# Reshaping a nanobody's interface with ENPP4

Target, human ectonucleotide pyrophosphatase/phosphodiesterase 4 (ENPP4): LPPKLLLVSFDGFRADYLKNYEFPHLQNFIKEGVLVEHVKNVFITKTFPNHYSIVTGLYEESHGIVANSMYDAVTKKHFSDSNDKDPFWWNEAVPIWVTNQLQENRSSAAAMWPGTDVPIHDTISSYFMNYNSSVSFEERLNNITMWLNNSNPPVTFATLYWEEPDASGHKYGPEDKENMSRVLKKIDDLIGDLVQRLKMLGLWENLNVIITSDHGMTQCSQDRLINLDSCIDHSYYTLIDLSPVAAILPKINRTEVYNKLKNCSPHMNVYLKEDIPNRFYYQHNDRIQPIILVADEGWTIVLNESSQKLGDHGYDNSLPSMHPFLAAHGPAFHKGYKHSTINIVDIYPMMCHILGLKPHPNNGTFGHTKCLLVDQWCI

Starting nanobody: EVQLVESGGGVVQPGRSLRLSCAASGFTVSNNWMGWVRQAPGKGLEWIGDIYSGGSRFYNPSLKSLVTISRDDSTNTLYLQMNSLRAEDTAIYYCATGKDYYSLAFDIWGKGTLVTVSS

Computed backbone of the complex, before any changes:
């Protein structure tokens, strides 16, 4: 009887929401399982890169999904959240659902996880949903539990993605206690639905479940804008991505563009690609542009216009506000164990261990997560 | 004390629609999973469907196209909408809930409401 794993992401779930709001269903899940209070994600702290880092164990420079908006200078291809289906973008790594599905008598299933509706290395999950944000959690839950319960060969690895609290975090900002409380209560109710459905189907006792997220959220303000147009004319560069990490492709000499930008704002760091701090592991990929601009936390880079966002993410991955959490329950995990911190890339080798898969080369450290697992010695 | 009271039953012509209500007291309908079950004359209990605290709904596959479960949190009421009724839909209809949220069985039942589909 092969081990089974369901990986769930609630986008933009900041780690300290757990301490600042009430989650009766998630707290029951944690009490019977494990909690990692902070997950240090990868830079840049954006949705597509971090979801792919979870399932590949790789830094962004290594898996090739380096932002939510990208340009490849060799092929002249563009990537965005509305133009993400070309396998070209995804083929620099092998995600865990591909490795799992290639095992004898195993299938993979996906309900909206980034990249799962794209054939990667000519392989797509046996069961998947084409991405559509209008599809309800109920429908995603119905599909994923049906596939876990009724598939041949059996689904042994499944993913489920939900857009909240990220969407509301952008709209209201994380400091809006009234609106965020309502949003987070709804998410806890949906976690309750998930757990109850798994119990009703007889899956709960033998299924490993990870509930995690890709990043947090920080408060933005109209008082914290960096007007790029005040520093440099549009004709000098092509803008690949804007805020909070701008990706700048110079149209003139790179040094000239750099010099126009370097003193633009004390609240923004300007890096030539070779000068990007080593701790970001964000340099060695052609999709990373020759100049990047990194705003300070809570600052927004704009093109001579106001910002509509009250919350944002993408900032330095050392910031606690950018960190999600991880909770897990199932036969592989201890009961009632709390752990302080792991790296988001550590999730992949842990998942490979649970599933009995040989991990591809990656940046994760199995030792960081072994205390979560019942079959491992822990000091 | 938890109580469930169904209403809306009666005699209805084939092909018509009917909405049953289940008024709950002693708990909040959105704090638990709740469901509908029916029993035709001389037959066993037949599960219709459930609604969970987050609003997710699951139905008996044989009835899925004919029924819709909903609830109104402001009136603490569960509903069963039935469409294109047939004579075989004649039954006593019960709403029910578990003893607590993670119960796997219906422990608390209403008294039922009779629906007769007859010309």
């Amino acid at each position: 009887l092969p081990p089974k794993l369901l990986l769930v992401s609630f986008d933009g779930f900041r780690a300290d929401y757990l301490k600042n709001y009430e989650f009766p269903h998630l707290q029951n899940f944690i009490k019977e399982g494990v909690l990692v209070e902070h997950v240090k994600n990868v830079f840049i702290t954006k949705t597509f890169p971090n979801h792919y880092s979870i399932v590949t164990g790789l830094y962004e420079e290594s898996h090739g999904i380096v932002a939510n908006s990208m340009y490849d200078a060799v092929t002249k291809k563009h990537f965005s959240d509305s133009n993400d289906k070309d396998p070209f973008w995804w083929n620099e790594a092998v995600p865990i659902w591909v490795t799992n599905q290639l095992q004898e008598n195993r299938s993979s299933a996906a309900a909206m996880w980034p990249g799962t509706d794209v054939p990667i290395h000519d392989t797509i999950s046996s069961y998947f949903m084409n991405y559509n944000s209008s599809v309800s959690f109920e429908e995603r839950l119905n599909n994923i539990t049906m596939w876990l319960n009724n598939s041949n060969p059996p689904v042994t690895f499944a993913t489920l993605y939900w857009e909240e609290p990220d969407a509301s975090g952008h709209k209201y900002g994380p400091e809006d206690k009234e609106n965020m409380s309502r949003v987070l209560k709804k998410i806890d109710d949906l976690i309750g639905d998930l757990v109850q459905r798994l119990k009703m189907l007889g899956l709960w006792e033998n299924l490993n479940v990870i509930i995690t997220s890709d990043h947090g959220m920080t408060q933005c303000s109209q008082d914290r804008l960096i007007n790029l147009d005040s520093c440099i004319d549009h004709s000098y560069y092509t803008l690949i991505d804007l805020s909070p990490v701008a990706a700048i492709l110079p149209k003139i000499n790179r040094t000239e563009v750099y010099n126009k930008l370097k003193n633009c704002s004390p609240h923004m760091n300007v890096y030539l690609k070779e000068d990007i701090p080593n701790r970001f592991y964000y340099q060695h990929n052609d999709r990373i542009q020759p100049i990047i601009l990194v705003a300070d936390e809570g600052w927004t880079i704009v093109l001579n216009e106001s910002s509509q966002k009250l919350g944002d993410h993408g900032y330095d991955n050392s910031l606690p506000s950018m960190h999600p959490f991880l909770a897990a329950h199932g036969p592989a995990f201890h009961k009632g164990y709390k752990h302080s911190t792991i790296n988001i890339v550590d999730i992949y080798p842990m998942m490979c261990h649970i599933l009995g898969l040989k991990p591809h080369p990656n940046n994760g450290t199995f030792g960081h997560t072994k205390c979560l697992l019942v079959d491992q010695w822990c000091i | 004390e938890v109580q469930l009271v169904e209403s809306g039953g009666g005699v209805v012509q084939p092909g018509r629609s009917l909405r049953l209500s289940c008024a709950a007291s002693g708990f909040t309908v959105s704090n638990n999973w709740m469901g509908w079950v029916r029993q035709a004359p001389g037959k066993g209990l037949e599960w219709i469907g459930d609604i969970y605290s987050g609003g997710s709904r699951f139905y008996n596959p044989s009835l899925k196209s004919l029924v819709t479960i909903s609830r109104d949190d402001s009136t603490n009421t569960l509903y069963l909408q039935m469409n294109s009724l047939r004579a075989e839909d004649t039954a006593i209809y019960y709403c029910a809930t578990g003893k607590d949220y993670y119960s796997l069985a219906f422990d608390i039942w209403g008294k039922g409401t009779l629906v007769t589909v007859s010309s």

The site is helical, centered on the target's stretch from Lys185 to Met200 and flanked by its His25 and Asn28 on one side and Glu138, Leu141 and Asn142 on the other. Initially, the binder's CDR2 loop gathers around target Asp193, while CDR3 lies over target Gln196 and Lys199.

All structures and outcomes here are computed rather than measured, so read every effect on binding as a prediction. Numbering is sequential along each chain, with no antibody scheme, and substitutions are always in the binder.

## Variant 1

What do Asn31Ser in CDR1 and Asp100Thr in CDR3 do to the starting design?

The modelled interface deteriorates sharply, so the start remains the running best. Neither original residue touches the target consistently, and the variant cannot be placed reliably, so contacts do not explain the loss.

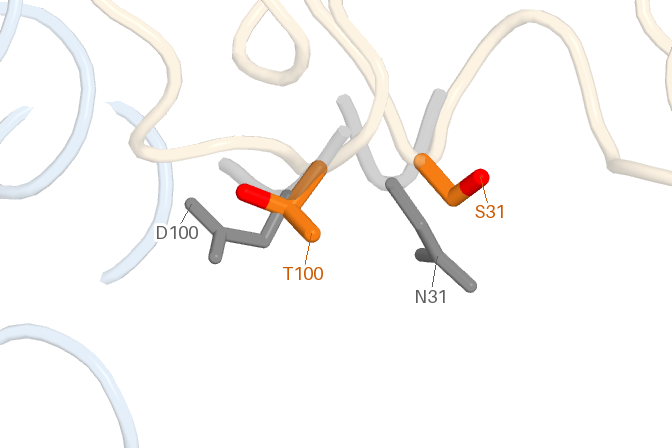
Asn31Ser and Asp100Thr, with no target residue near enough to draw; close-ups show old side chains in gray, new ones in orange and target residues in blue. In every panel, a dashed line is a polar contact in that particular model; only those that persist from model to model count as bonds in the text.

## Variant 2

How does Asn31Ser fare alongside Gly98Thr in CDR3?

The pair is predicted to be very harmful and is dropped. Binder Gly98 has no stable target contact, and no dependable binding arrangement emerges after the change. Threonine may restrict a loop shape that glycine permits, though its effect is not isolated.

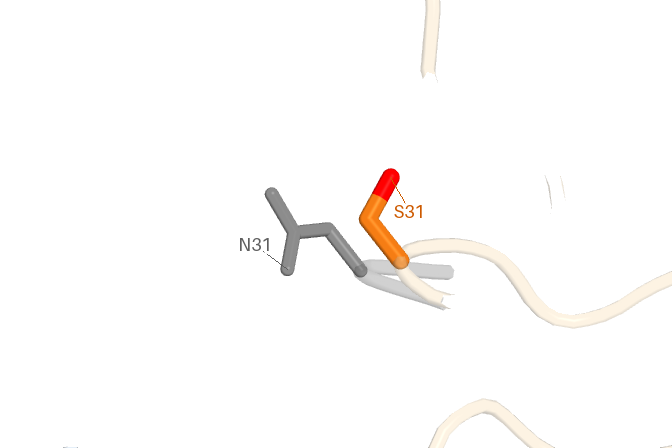
Asn31Ser, with no target residue within drawing range.

## Variant 3

What happens when Asn31Ser accompanies Ala105Tyr in CDR3?

This combination is computed to be strongly unfavorable, and the start is retained. Binder Ala105 lacks a persistent contact, and the variant's placement is uncertain. A bulky ring might disturb the loop, but no contact establishes that.

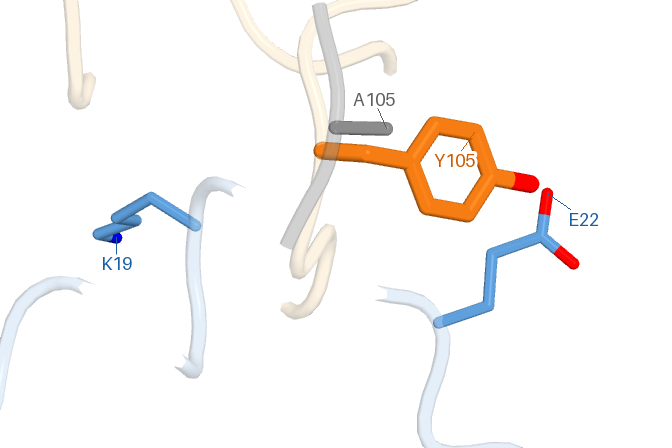
Ala105Tyr near target Lys19 and Glu22, with the old binder overlaid on the new pose.

## Variant 4

What follows from combining Asn31Ser with Tyr101Leu in CDR3?

The substitutions are predicted to be harmless, but bring no gain and are not kept. Binder Tyr101 rests against target His25, Gly192 and Gln196 and hydrogen-bonds to the last two, whereas leucine only grazes His25 and Gln196. Binder position 31 stays unengaged. Since Asn31Ser is tolerated here, its partners are the likelier causes of the earlier losses.

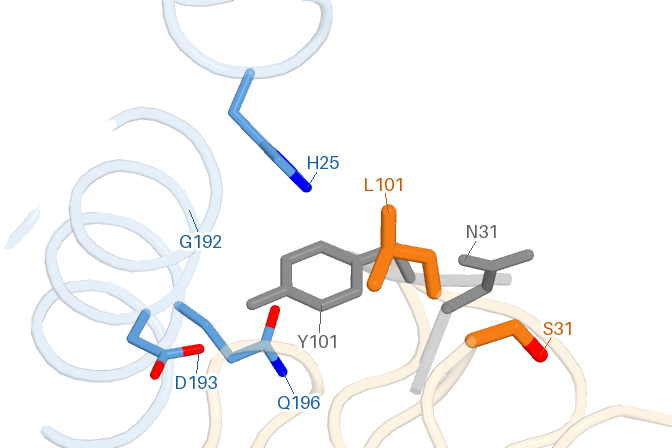
Tyr101Leu and Asn31Ser, with target His25, Gly192, Asp193 and Gln196.

## Variant 5

How does the design respond to Ser53Tyr in CDR2 and Tyr102Ser in CDR3?

The modelled interface improves, making this the running best. Binder Tyr53 keeps serine's backbone hydrogen bond to target Asp193 and adds packing against His25, Asp189, Gly192 and Gln196. Binder Ser102 merely brushes target Lys199, giving up tyrosine's packing and its bond to His25, while binder Trp33 loses target Met200. The new ring's broad coverage plausibly outweighs these losses, although the substitutions are not tested separately.

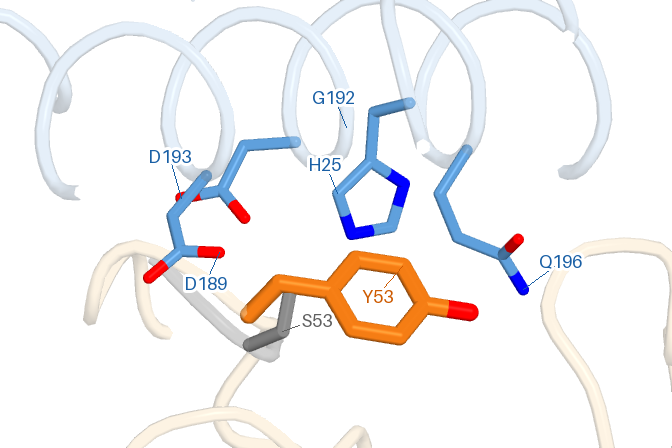
Ser53Tyr among target His25, Asp189, Gly192, Asp193 and Gln196.

## Variant 6

What is the effect of Trp33Phe in CDR1 together with Ser102Glu?

Predicted affinity is essentially unchanged, so variant 5 stays. Binder Phe33 sits against target Gln196 and Met200, where tryptophan only skims Gln196, and binder Glu102 hydrogen-bonds to target Asn28. The binder's Tyr52 and Tyr53 also gain hydrogen bonds, showing that added contacts need not make a better design.

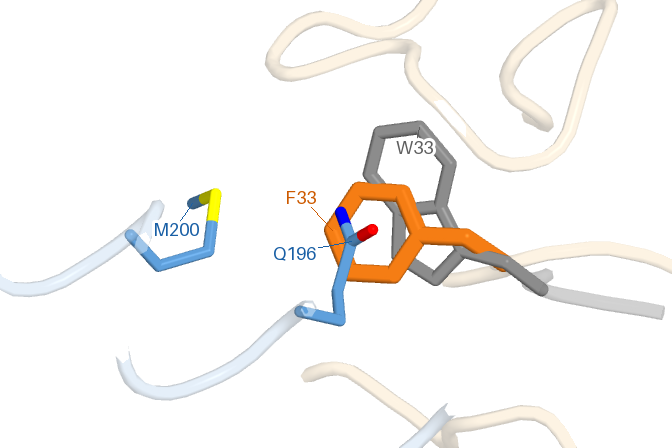
Trp33Phe beside target Gln196 and Met200.

## Variant 7

What if Ser102Glu is paired with Arg57Lys in CDR2?

The pair is computed to be neutral and is set aside. Binder Lys57 preserves arginine's salt bridge to target Glu138 and adds a backbone hydrogen bond, suggesting that either positive side chain serves. Binder Glu102 makes only glancing contact with target Asn28 and Lys199.

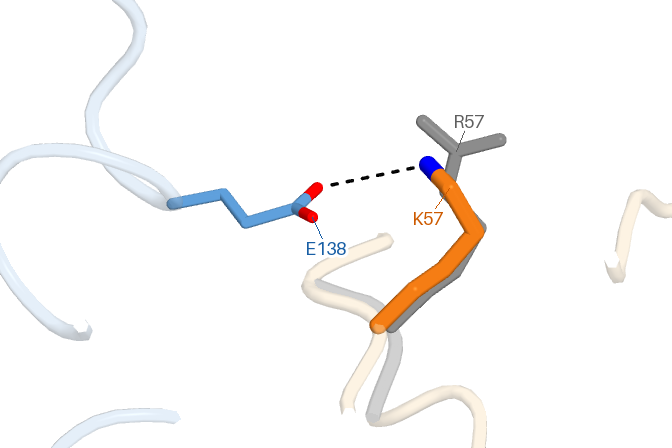
Arg57Lys beside target Glu138.

## Variant 8

How do Asn31Ser, Tyr53Val and Ser102Tyr perform together?

They are expected to reduce affinity greatly and are discarded. No trustworthy pose emerges, so the new contacts are unknown. Short, branched valine probably cannot cover the surface that binder Tyr53 spans. Size alone is an incomplete explanation, however, because the start has a defined pose with serine there.

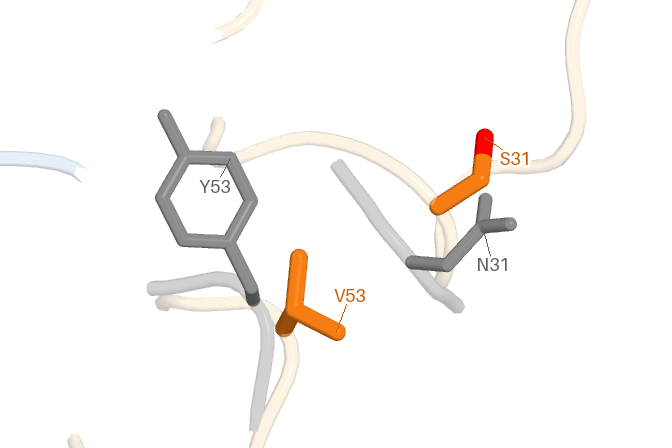
Tyr53Val and Asn31Ser, with the old binder overlaid on the new pose and no target residue near enough to draw.

## Variant 9

What results from Arg57Lys and Ser102Glu plus Leu104Ile in CDR3?

The trio is expected to enhance affinity, and all three enter the running best. Binder Glu102 forms a salt bridge with target Lys31, while binder Lys57 holds target Glu138 through a backbone hydrogen bond. Only Leu104Ile separates this from variant 7, so it makes the difference in this setting. Both isomers lean on target Lys199, and isoleucine's branching may help by repositioning the loop.

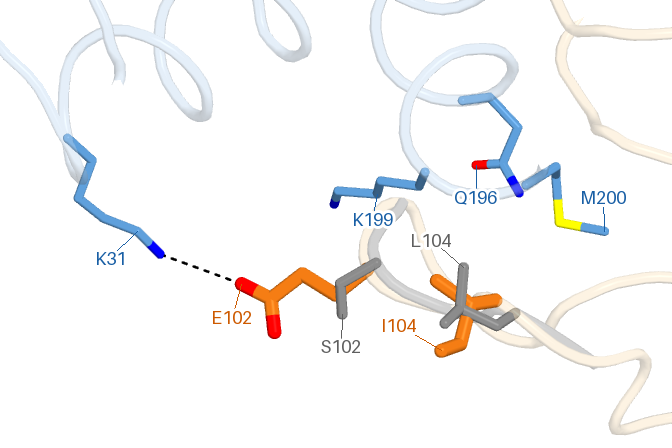
Leu104Ile and Ser102Glu, with target Lys31, Gln196, Lys199 and Met200.

## Variant 10

Where do Asn31Ser, Lys57Arg and Thr97Lys, at the base of CDR3, leave the design?

The modelled interface holds level, and variant 9 is retained. Binder Ser31 loses asparagine's hydrogen bond to target Lys185, while binder Arg57 adds packing and a salt bridge with target Glu138. These shifts may offset each other. Neither residue at binder position 97 engages the target consistently.

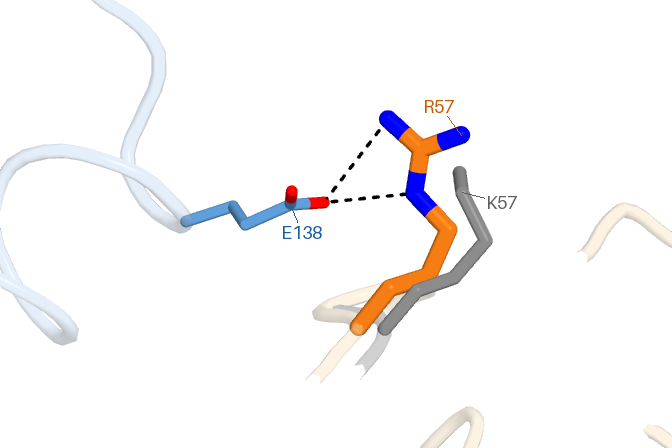
Lys57Arg next to target Glu138.

## Variant 11

What comes of Gly55Lys and Phe58Tyr in CDR2, combined with Tyr101Ser?

The set is predicted to be harmful and is rejected. Binder Lys55 loses glycine's backbone hydrogen bond to target Asp193, perhaps because the turn needs glycine's flexibility. Binder Ser101 trades packing against target Pro24 and His25 for a backbone bond to Lys199. Binder Tyr58 adds a hydrogen bond to target Asn142, but the individual effects cannot be separated.

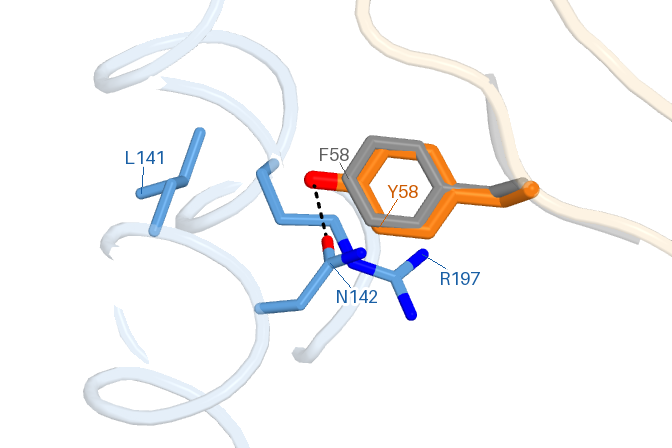
Phe58Tyr with target Leu141, Asn142 and Arg197.

## Variant 12

How do Trp33Phe and Gly35Ser in CDR1 fare with Lys57Arg?

They are predicted to be harmless, without displacing the running best. Either ring at binder position 33 lies against target Gln196 and Met200, and binder position 35 remains out of steady contact. Binder Arg57 gains a salt bridge to target Glu138, while binder Gly54 loses its backbone bond to target Lys186.

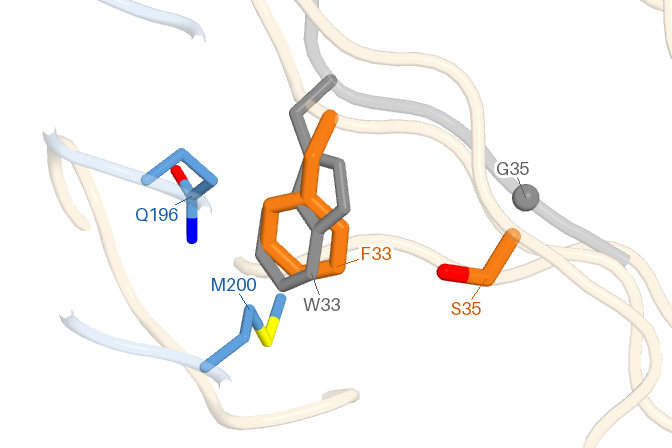
Trp33Phe and Gly35Ser, with target Gln196 and Met200.

## Variant 13

What do Trp33Phe and Lys57Arg do by themselves?

Little change in affinity is expected, so variant 9 continues. Binder Phe33 keeps target Gln196 but loses Met200, which binder Ile104 now reaches, and binder Arg57 again pairs with target Glu138. Comparison with variant 12 suggests that Gly35Ser matters little.

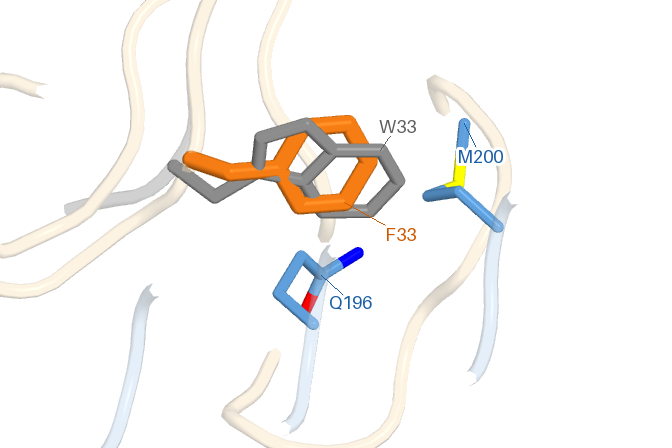
Trp33Phe near target Gln196 and Met200.

## Variant 14

What happens when CDR3 receives Thr97Lys and Ile104Arg?

The pair is computed to be slightly favorable and joins the running best. Binder Arg104 exchanges packing against target Lys199 for a light touch on Met200, and binder Lys97 has no lasting contact. The small gain may be indirect: binder Trp33 and Tyr101 gain hydrogen bonds to target Gln196 as binder Ser103 loses one, and Tyr101 also bonds to target His25.

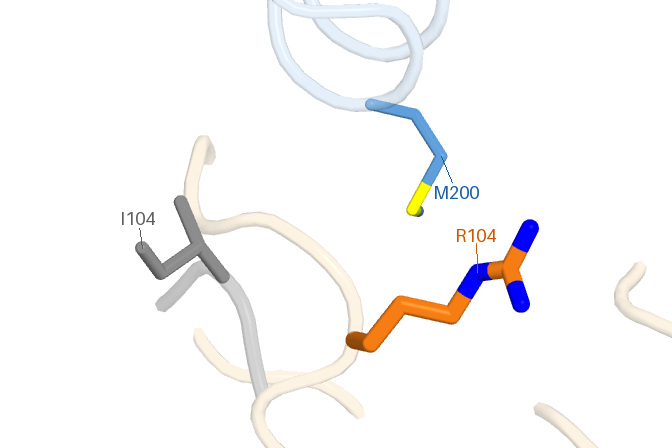
Ile104Arg near target Met200, with the old binder overlaid on the new pose.

## Variant 15

How does this design take Trp33Phe, Lys57Arg and Arg104Ile?

The modelled interface deteriorates severely, and none is kept. Binder Phe33 lacks tryptophan's ring NH and loses the hydrogen bond to target Gln196. Binder Tyr101 and Glu102 also lose backbone bonds to that residue, although binder Ile104 packs against target Lys199 and Met200. The lost bonds may contribute, but they do not fully explain the size of the drop, since only Lys97 distinguishes this binder from the neutral variant 13.

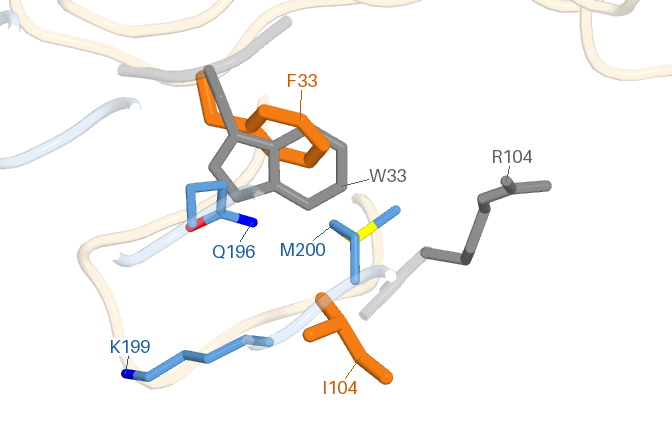
Trp33Phe and Arg104Ile, with target Gln196, Lys199 and Met200.

## What the target wants from a binder

The overall best is variant 14: EVQLVESGGGVVQPGRSLRLSCAASGFTVSNNWMGWVRQAPGKGLEWIGDIYYGGSKFYNPSLKSLVTISRDDSTNTLYLQMNSLRAEDTAIYYCAKGKDYESRAFDIWGKGTLVTVSS

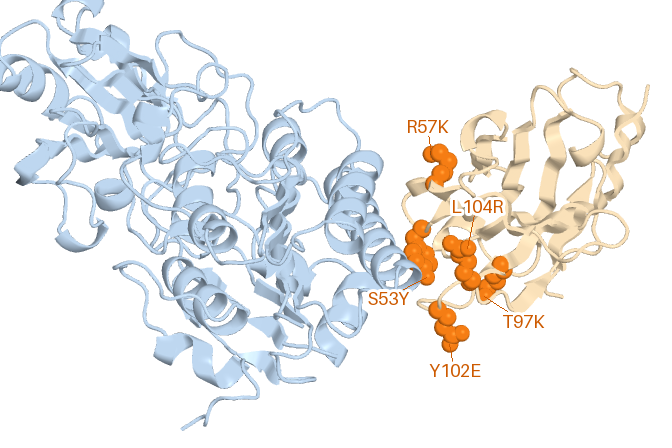
The final complex, with the target in pale blue, the binder in pale orange and side chains that differ from the start as orange spheres.

Carrying Ser53Tyr, Arg57Lys, Thr97Lys, Tyr102Glu and Leu104Arg, this design is computed to be far more favorable than the start, with moderate confidence in its interface.

The predictions favor a CDR2 that grips target Asp193 through hydrogen bonds from binder Tyr53, Gly54 and Ser56. Around these, they favor aromatic rings at binder positions 52, 53 and 58 to cover the helices, and lysine or arginine at 57 facing target Glu138.

Target Gln196 is the other focus, bonded by binder Trp33 and the backbone at 101 and 102. Phenylalanine at 33 and leucine at 101 are tolerated in some settings, and the preference at 104 seems to depend on its surroundings, with isoleucine and arginine each appearing in an improvement.

The predictions argue for caution about replacing binder Gly55, Gly98, Asp100 or Ala105, or placing valine at 53 or serine at 101, although each warning comes from combined substitutions. Even loop residues that make no steady contact with the target may be unsafe to change.